The target is the FimD/PapC C-terminal domain-containing protein of Escherichia coli.

Target sequence: VNVGNKAIITLIQKNGEPVQFGSVVTLDSENSINSSIVADQGQVYMSGLPEEDTLIAQWGEEASQKCKTNYKLQNKTAKFSELTLQCQ

Starting nanobody binder, numbered sequentially along the chain: QVQLVESGGGLVQAGGSLRLSCTASGYSIRYSVMAWYRQAPGKERELVAAILVSGEPFYADSVKGRFTISRDNTKNTVSLQMDSLKPEDTAVYYCNAMDLLREPGFPKMFWGQGTQVTVSS

Folding the sequences together gives this model.
Amino acid sequence: VNVGNKAIITLIQKNGEPVQFGSVVTLDSENSINSSIVADQGQVYMSGLPEEDTLIAQWGEEASQKCKTNYKLQNKTAKFSELTLQCQ
Amino acid sequence: QVQLVESGGGLVQAGGSLRLSCTASGYSIRYSVMAWYRQAPGKERELVAAILVSGEPFYADSVKGRFTISRDNTKNTVSLQMDSLKPEDTAVYYCNAMDLLREPGFPKMFWGQGTQVTVSS
Repeated sequence: VNVGNKAIITLIQKNGEPVQFGSVVTLDSENSINSSIVADQGQVYMSGLPEEDTLIAQWGEEASQKCKTNYKLQNKTAKFSELTLQCQ
Repeated sequence: QVQLVESGGGLVQAGGSLRLSCTASGYSIRYSVMAWYRQAPGKERELVAAILVSGEPFYADSVKGRFTISRDNTKNTVSLQMDSLKPEDTAVYYCNAMDLLREPGFPKMFWGQGTQVTVSS
């Protein structure tokens, strides 16, 4: 059963810039439809997250327009986390 | 063959309204994030609105309160209602789909050919 964890995640590209406003974020899981949209400053709100997985962010088809990052939610008895991750 | 076909563009006076429609063929949009982008001459393509698989919409600040995105999965169509149009909304509008129903990895993206919206003062 998928765990209903929630997080506000800030995604930072390898070059130090936030992931682009409007990027689609989803899980790197077969047939996952869990998704959200990056707002200002690389920030995305996600819900329905498993305790750990890989996030994909994409704003185009070129290699420079997409990236991945692993996450692991810490001690989430409250089911809400705030993370800053480097997306590469 | 996957195709996204936009319609509904045209010339309209400032303050007017247009409704864009995008119909997909060759695949179902049910499990896609659907979006509208626009590109004005000399500018980069920018997100206007997106609608998640859940139906939750997202809008660029410049169009909030004026534009409404919707989807109809049974008609395989995404629409953009554009009200209170301004000359700065003039652009080619592109339908975009990001298909989440796939093997692990990056989703495929599909683009329409674009439809011109021109807002005169």

Every structure and effect on binding described here comes from computation rather than experiment.

The first mutant is p.Gly105His. In the binder's CDR3, Gly105 hydrogen-bonds through its backbone to target Asp28. The change is predicted to loosen the binder's grip greatly, and the starting design remains the current lead. No reliable pose emerges. Glycine permits backbone angles that other residues resist, so histidine may distort the loop or simply lack room.

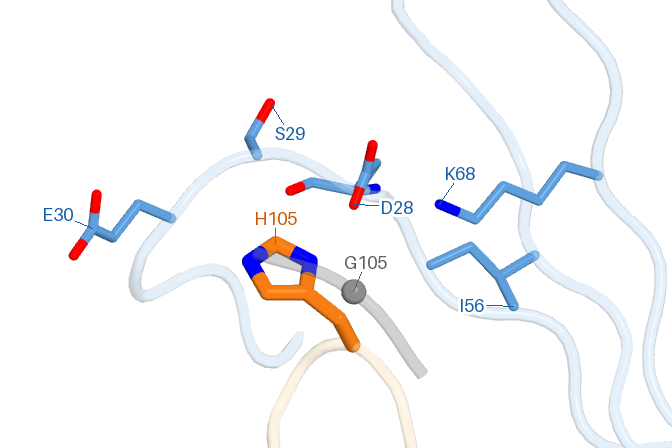
Binder change p.Gly105His near target Asp28, Ser29 and Glu30, with the old side chain gray, the new one orange and target residues blue. In every panel, a dashed line is a polar contact in that particular model; the text follows the consensus of the predictions, so the two can differ.

Next comes p.Glu103Arg + p.Lys108Arg, both in CDR3. Glu103 lies near the like charge of target Glu30, while Lys108 has no steady contact. Predicted recognition of the target is better, and this mutant becomes the current lead. Arg103 grazes target Asn31 and Arg108 stays free, while binder Leu101 and Arg102 lose their contacts with Asn31. Relief of charge repulsion is a plausible reason for the gain, though neither change is tested alone.

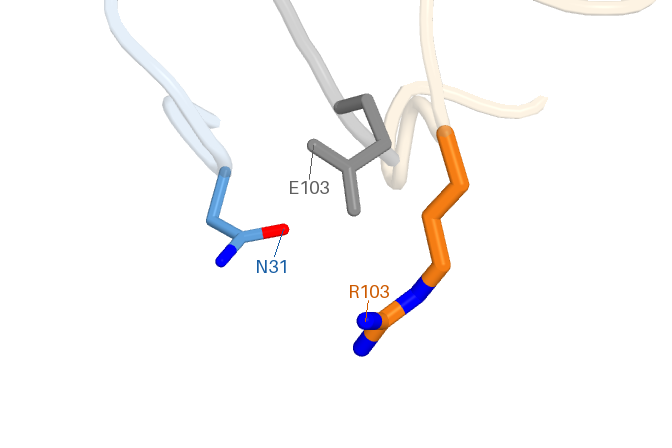
Binder change p.Glu103Arg beside target Asn31.

In p.Val33Asp, the residue replaced is a CDR1 valine resting against target Val24. The resulting complex is likely far looser than with the current lead. The mutant cannot be placed confidently on the target. Burying a carboxylate against a hydrocarbon side chain means stripping away its water with little in return, which probably explains the loss.

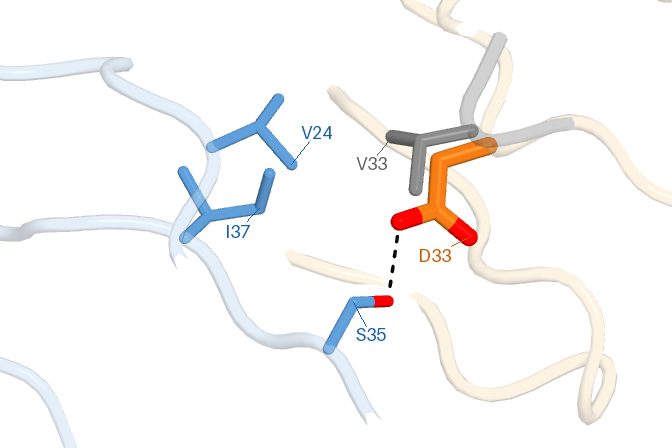
Binder change p.Val33Asp near target Val24, Ser35 and Ile37.

The change p.Leu52Pro concerns a CDR2 leucine lying across the target strand formed by Ser35, Ser36 and Ile37. If it is made, binding is likely to be poorer. Pro52 only brushes Ser35, although binder Phe58 picks up target Ala39. Proline probably lacks the reach to cover this strand, and its ring may also constrain the CDR2 backbone.

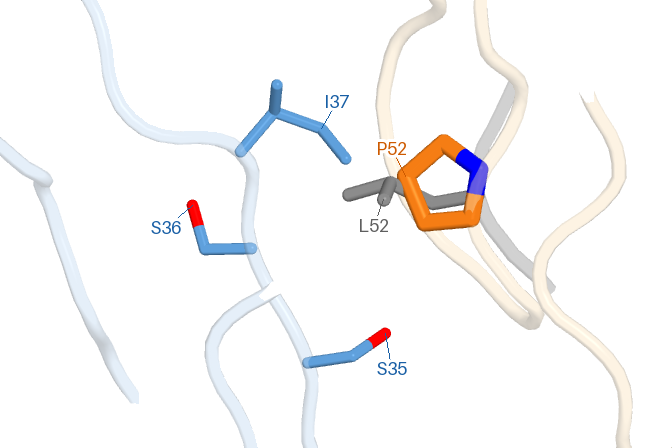
Binder change p.Leu52Pro beside target Ser35, Ser36 and Ile37.

The binder is next altered by p.Val33Gly + p.Phe106Leu. Val33 meets target Val24, and Phe106 in CDR3 nestles among target Ile56, Gln58, Lys66, Cys67 and Lys68. The modelled grip is much weakened, with no dependable pose. Both changes remove nonpolar surface: glycine has no side chain to offer Val24, and leucine lacks the broad ring that can lie against long lysine side chains. Either could be responsible.

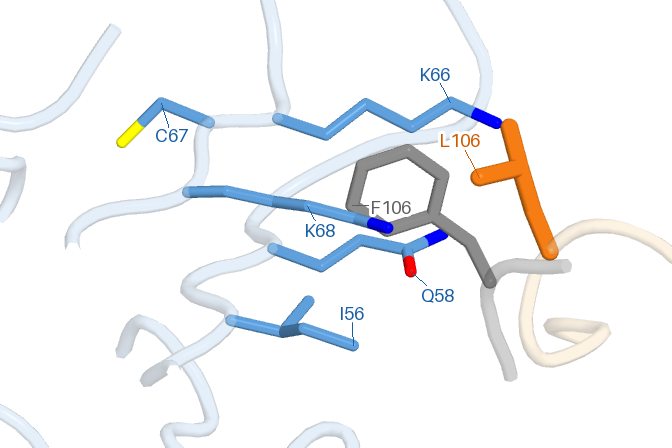
Binder change p.Phe106Leu, laid onto the earlier design's pose, among target Ile56, Gln58, Lys66, Cys67 and Lys68.

With p.Arg102Thr + p.Phe106Ser, that same ring is replaced along with CDR3's Arg102, which in the current lead forms a salt bridge to target Asp28. Recognition is predicted to be far poorer. Thr102 holds no lasting contact, and Ser106 hydrogen-bonds to target Lys66. Binder Ala60 also gains target Phe21, and the backbone of binder Met109 bonds to target Glu61. These additions apparently cannot repay the combined loss of a charge pair and extensive aromatic packing.

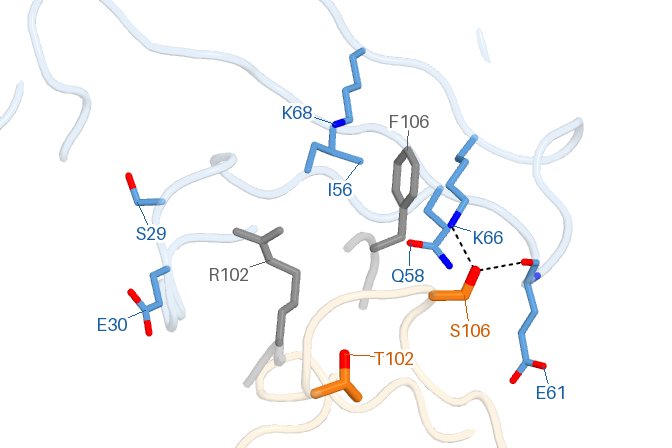
Binder changes p.Arg102Thr + p.Phe106Ser, with target Ser29, Glu30, Ile56, Gln58, Lys66 and Lys68.

The mutant p.Phe58Val + p.Met109Asn involves two loops. CDR2's Phe58 leans on target Ile37, and CDR3's Met109 lies over target Gly60 and Glu61. This complex is likely much looser than the current lead's, and its arrangement is uncertain. Each replacement is shorter, and asparagine is polar too, so lost packing is a reasonable guess, though it cannot be assigned to one site.

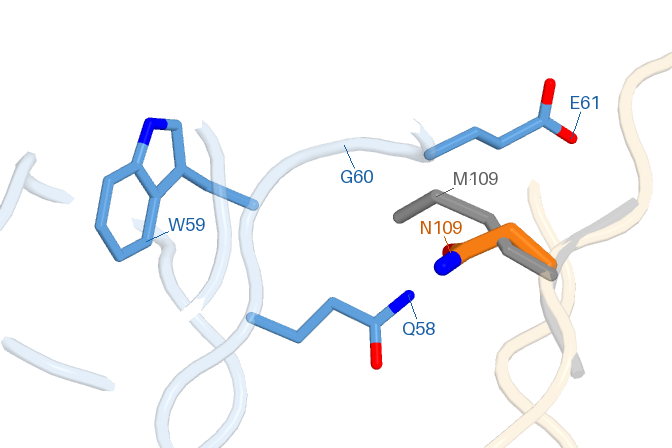
Binder change p.Met109Asn, laid onto the earlier design's pose, near target Gln58, Trp59, Gly60 and Glu61.

In p.Val33Thr + p.Val53Ser, two binder valines acquire hydroxyls. Val33 sits against target Val24, while Val53 in CDR2 hardly reaches target Ile33. With both changes made, binding is likely to be far poorer. Thr33 trades the Val24 contact for a hydrogen bond to target Ser35, and Ser53 still only skims Ile33. Threonine is nearly valine's shape, so this suggests that nonpolar character matters at position 33, although Ser53 may contribute.

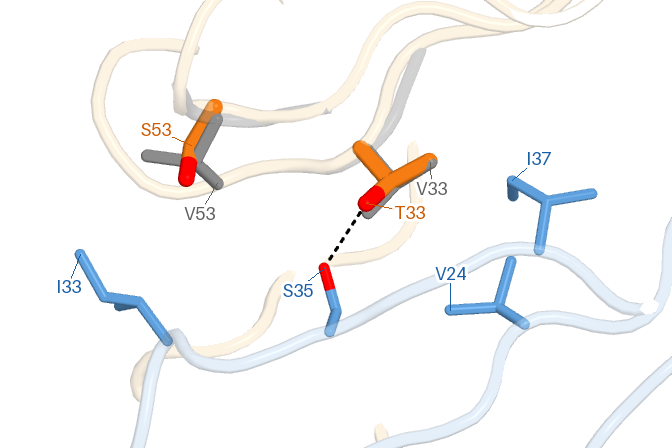
Binder changes p.Val33Thr + p.Val53Ser near target Val24, Ile33, Ser35 and Ile37.

The next alteration is p.Tyr59His + p.Leu100Asn. CDR2's Tyr59 just brushes target Phe21, whereas CDR3's Leu100 fits against target Thr26 and Ile33. The predicted grip loosens sharply, and no trustworthy pose is found. Asparagine puts a polar amide where leucine met nonpolar surface, making it the likelier culprit, but the histidine cannot be excluded.

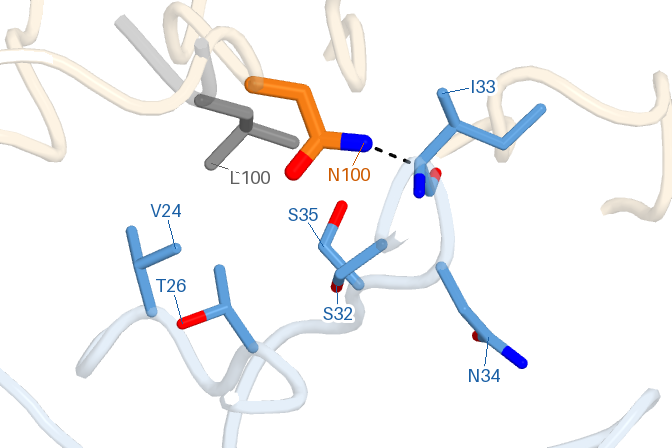
Binder change p.Leu100Asn near target Val24, Thr26, Ile33 and Ser35.

The pair p.Ser54Asn + p.Arg108Lys changes a CDR2 residue and restores the original lysine in CDR3. Neither Ser54 nor Arg108 has a stable contact with the target. Computed recognition is poorer in this mutant. The new residues make no steady contacts either, so the interface offers no explanation, and Arg108 stays in the current lead.

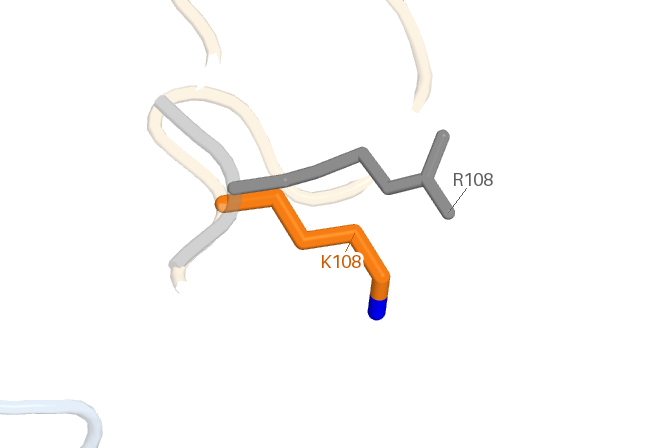
Binder change p.Arg108Lys, with no target residue near enough to draw.

Both changes in p.Leu52Tyr + p.Phe58Val fall in CDR2, where Leu52 covers target Ser35 to Ile37 and Phe58 also meets Ile37. The complex is likely far looser than with the current lead, and no convincing pose forms. Tyrosine may crowd the strand while valine falls short of it. Val58 has now appeared in two heavily penalized mutants, which raises suspicion without isolating its effect.

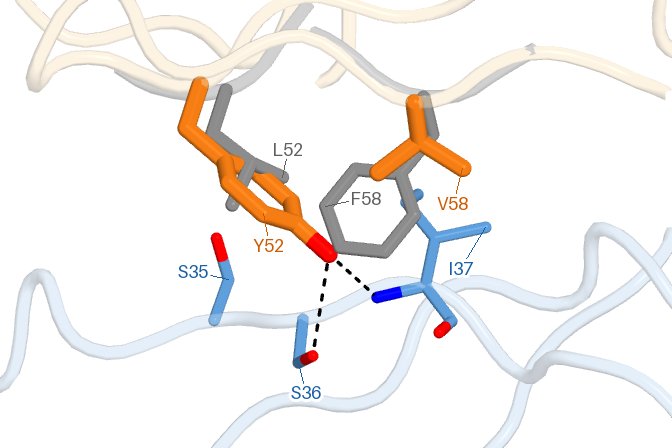
Binder changes p.Leu52Tyr + p.Phe58Val beside target Ser35, Ser36 and Ile37.

The change p.Leu100Ile swaps the leucine against target Thr26 and Ile33 for its isomer. If this is done, binding is likely to be poorer. Ile100 keeps both partners, and binder Leu101 even regains target Asn31, so the contacts alone do not account for the result. Isoleucine branches closer to the backbone and may fit less comfortably despite being similarly nonpolar.

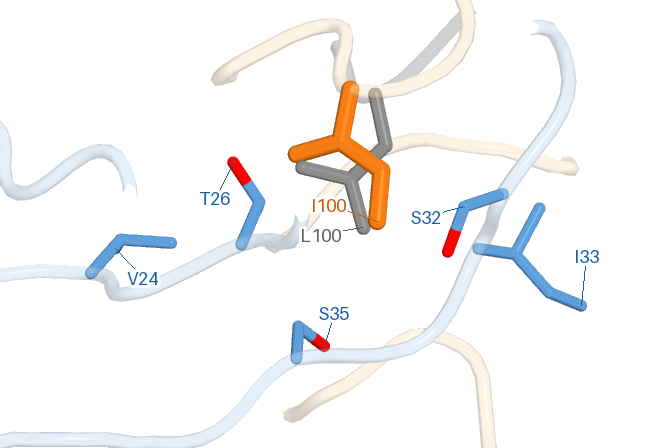
Binder change p.Leu100Ile near target Thr26, Ser32 and Ile33.

The binder then receives p.Tyr59Phe + p.Pro104Asp. Tyr59 lightly touches target Phe21, and CDR3's Pro104 has no persistent contact in the current lead. The grip is predicted to tighten, and both changes are carried forward. Neither new residue steadily touches the target, but the neighboring binder Phe58 gains target Ala39. A subtle repositioning of the loops may be responsible, though the same Ala39 contact accompanied a predicted loss with Pro52 and is not a sufficient explanation.

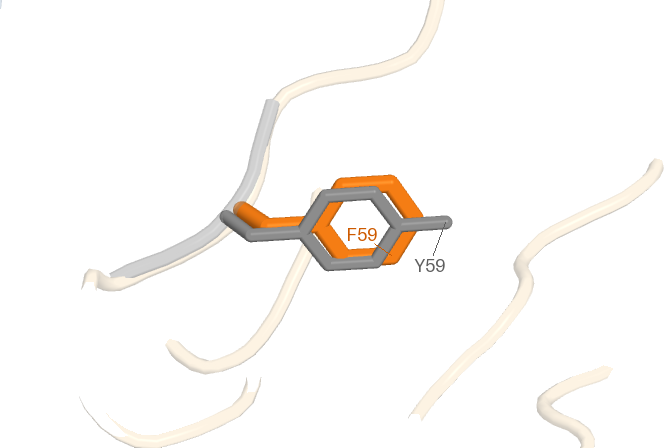
Binder change p.Tyr59Phe, with no target residue close enough to show.

In p.Met98His, the CDR3 methionine spanning target Val24 and Gln58 is replaced. Modelled recognition is better, making this mutant the current lead. His98 retains both partners, and binder Arg102 gains a hydrogen bond to the backbone of target Leu27. Because this change stands alone, the credit belongs to it. A flat, partly polar ring may suit a site shared by valine and glutamine, and may help settle the rest of the loop.

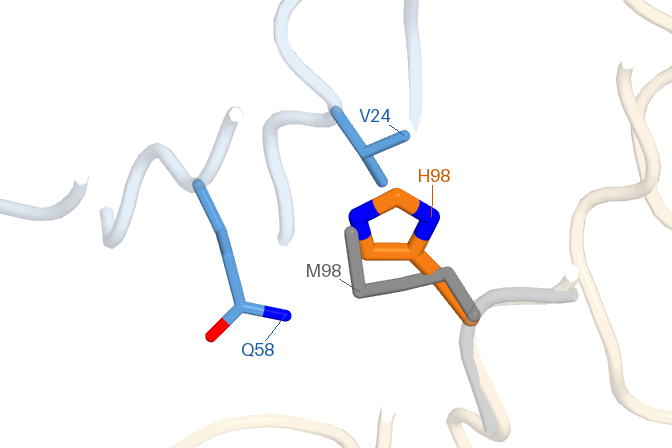
Binder change p.Met98His beside target Val24 and Gln58.

The mutant p.Tyr31Gln + p.Leu100Tyr alters two binder residues that share target Ile33: CDR1's Tyr31, and Leu100, which also meets target Thr26. Its complex is likely much looser than the current lead's. Both replacements still reach Ile33, but Tyr100 loses Thr26, and binder His98 loses target Gln58. The larger ring may push CDR3 out of place, while glutamine may cover Ile33 less well than tyrosine did.

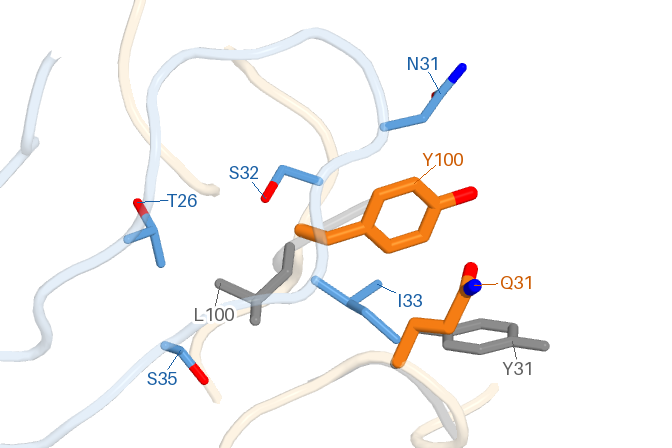
Binder changes p.Tyr31Gln + p.Leu100Tyr near target Thr26, Asn31, Ile33 and Ser35.

In p.Val33Pro + p.His98Arg, both original residues press on target Val24, and His98 also touches target Gln58. If these changes are made, binding is likely to be far poorer. Pro33 only grazes target Val24 and Ser35. Arg98 keeps Val24 and hydrogen-bonds to the Gln58 backbone, but binder Arg102 loses its bond to target Leu27. Thinner packing around Val24 fits the earlier results at position 33, although the long, charged arginine could also be disruptive.

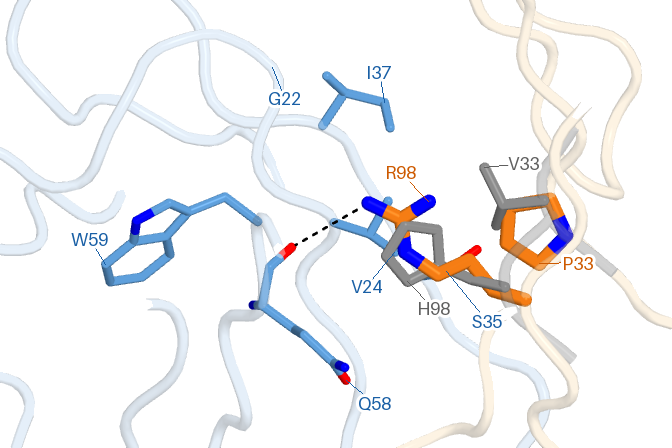
Binder changes p.Val33Pro + p.His98Arg near target Val24, Ser35, Ile37 and Gln58.

Another mutant carries p.Phe58Asn + p.Arg102Leu. In the current lead, Phe58 touches target Phe21, Ile37 and Ala39, while Arg102 hydrogen-bonds to the backbone of target Leu27 and Ser32 and, through its own backbone, to target Asn31. The predicted grip is loosened. Asn58 keeps only Ile37, and Leu102 makes no steady contact. Binder Arg103 now bonds to target Thr26 and the Leu27 backbone, and binder Leu101 meets target Ile33, which may partly offset the lost packing and hydrogen bonds.

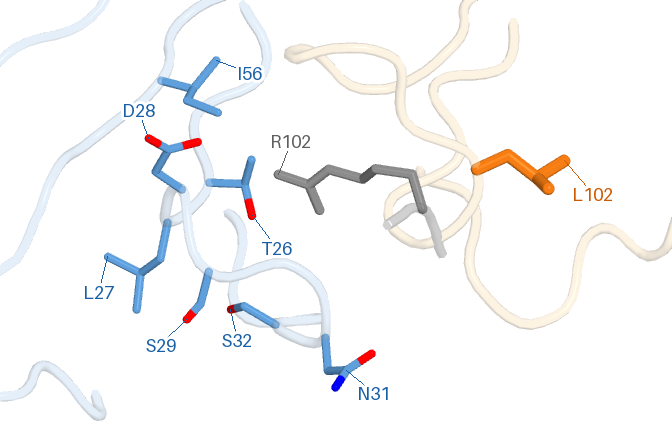
Binder change p.Arg102Leu near target Leu27, Asp28, Asn31 and Ser32.

The best design overall carries p.Tyr59Phe + p.Met98His + p.Glu103Arg + p.Pro104Asp + p.Lys108Arg. It is predicted to bind far better than the starting nanobody, with a confidently modelled interface.

Final sequence: QVQLVESGGGLVQAGGSLRLSCTASGYSIRYSVMAWYRQAPGKERELVAAILVSGEPFFADSVKGRFTISRDNTKNTVSLQMDSLKPEDTAVYYCNAHDLLRRDGFPRMFWGQGTQVTVSS

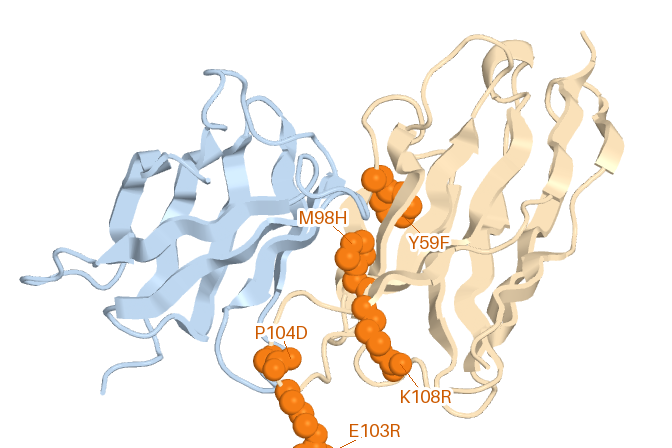
The whole final complex, with the target pale blue, the binder pale orange and side chains that differ from the start as orange spheres.

For this target, the predictions favor closely fitted nonpolar side chains over the exposed strands. On the binder, that means valine at 33 against target Val24, leucine at 52 over target Ser36 and Ile37, and leucine at 100 against target Thr26 and Ile33. The final model also places binder Tyr31 on target Ile33, Phe58 on target Phe21, Ile37 and Ala39, Phe106 on target Ile56 and Lys66 to Lys68, and Met109 along target Gln58 to Glu61. These look worth keeping, although they were changed only in combinations.

Elsewhere on the binder, the predictions favor histidine at 98 beside target Val24 and Gln58, arginine at 102 to hydrogen-bond with the target's Leu27 to Ser32 stretch, and glycine at 105. Arginine appears preferable to glutamate at 103, near target Glu30, but this is no general rule against acidic residues, since Asp104 also arrives in a favored mutant. Its role, like those of Phe59 and Arg108, remains unresolved.

The predictions argue against charge or polarity at binder position 33, proline at 52, histidine at 105, shrinking the aromatic contacts, and even modest reshaping of Leu100. Trading a well-packed side chain for a new hydrogen bond is not favored in any mutant that does so.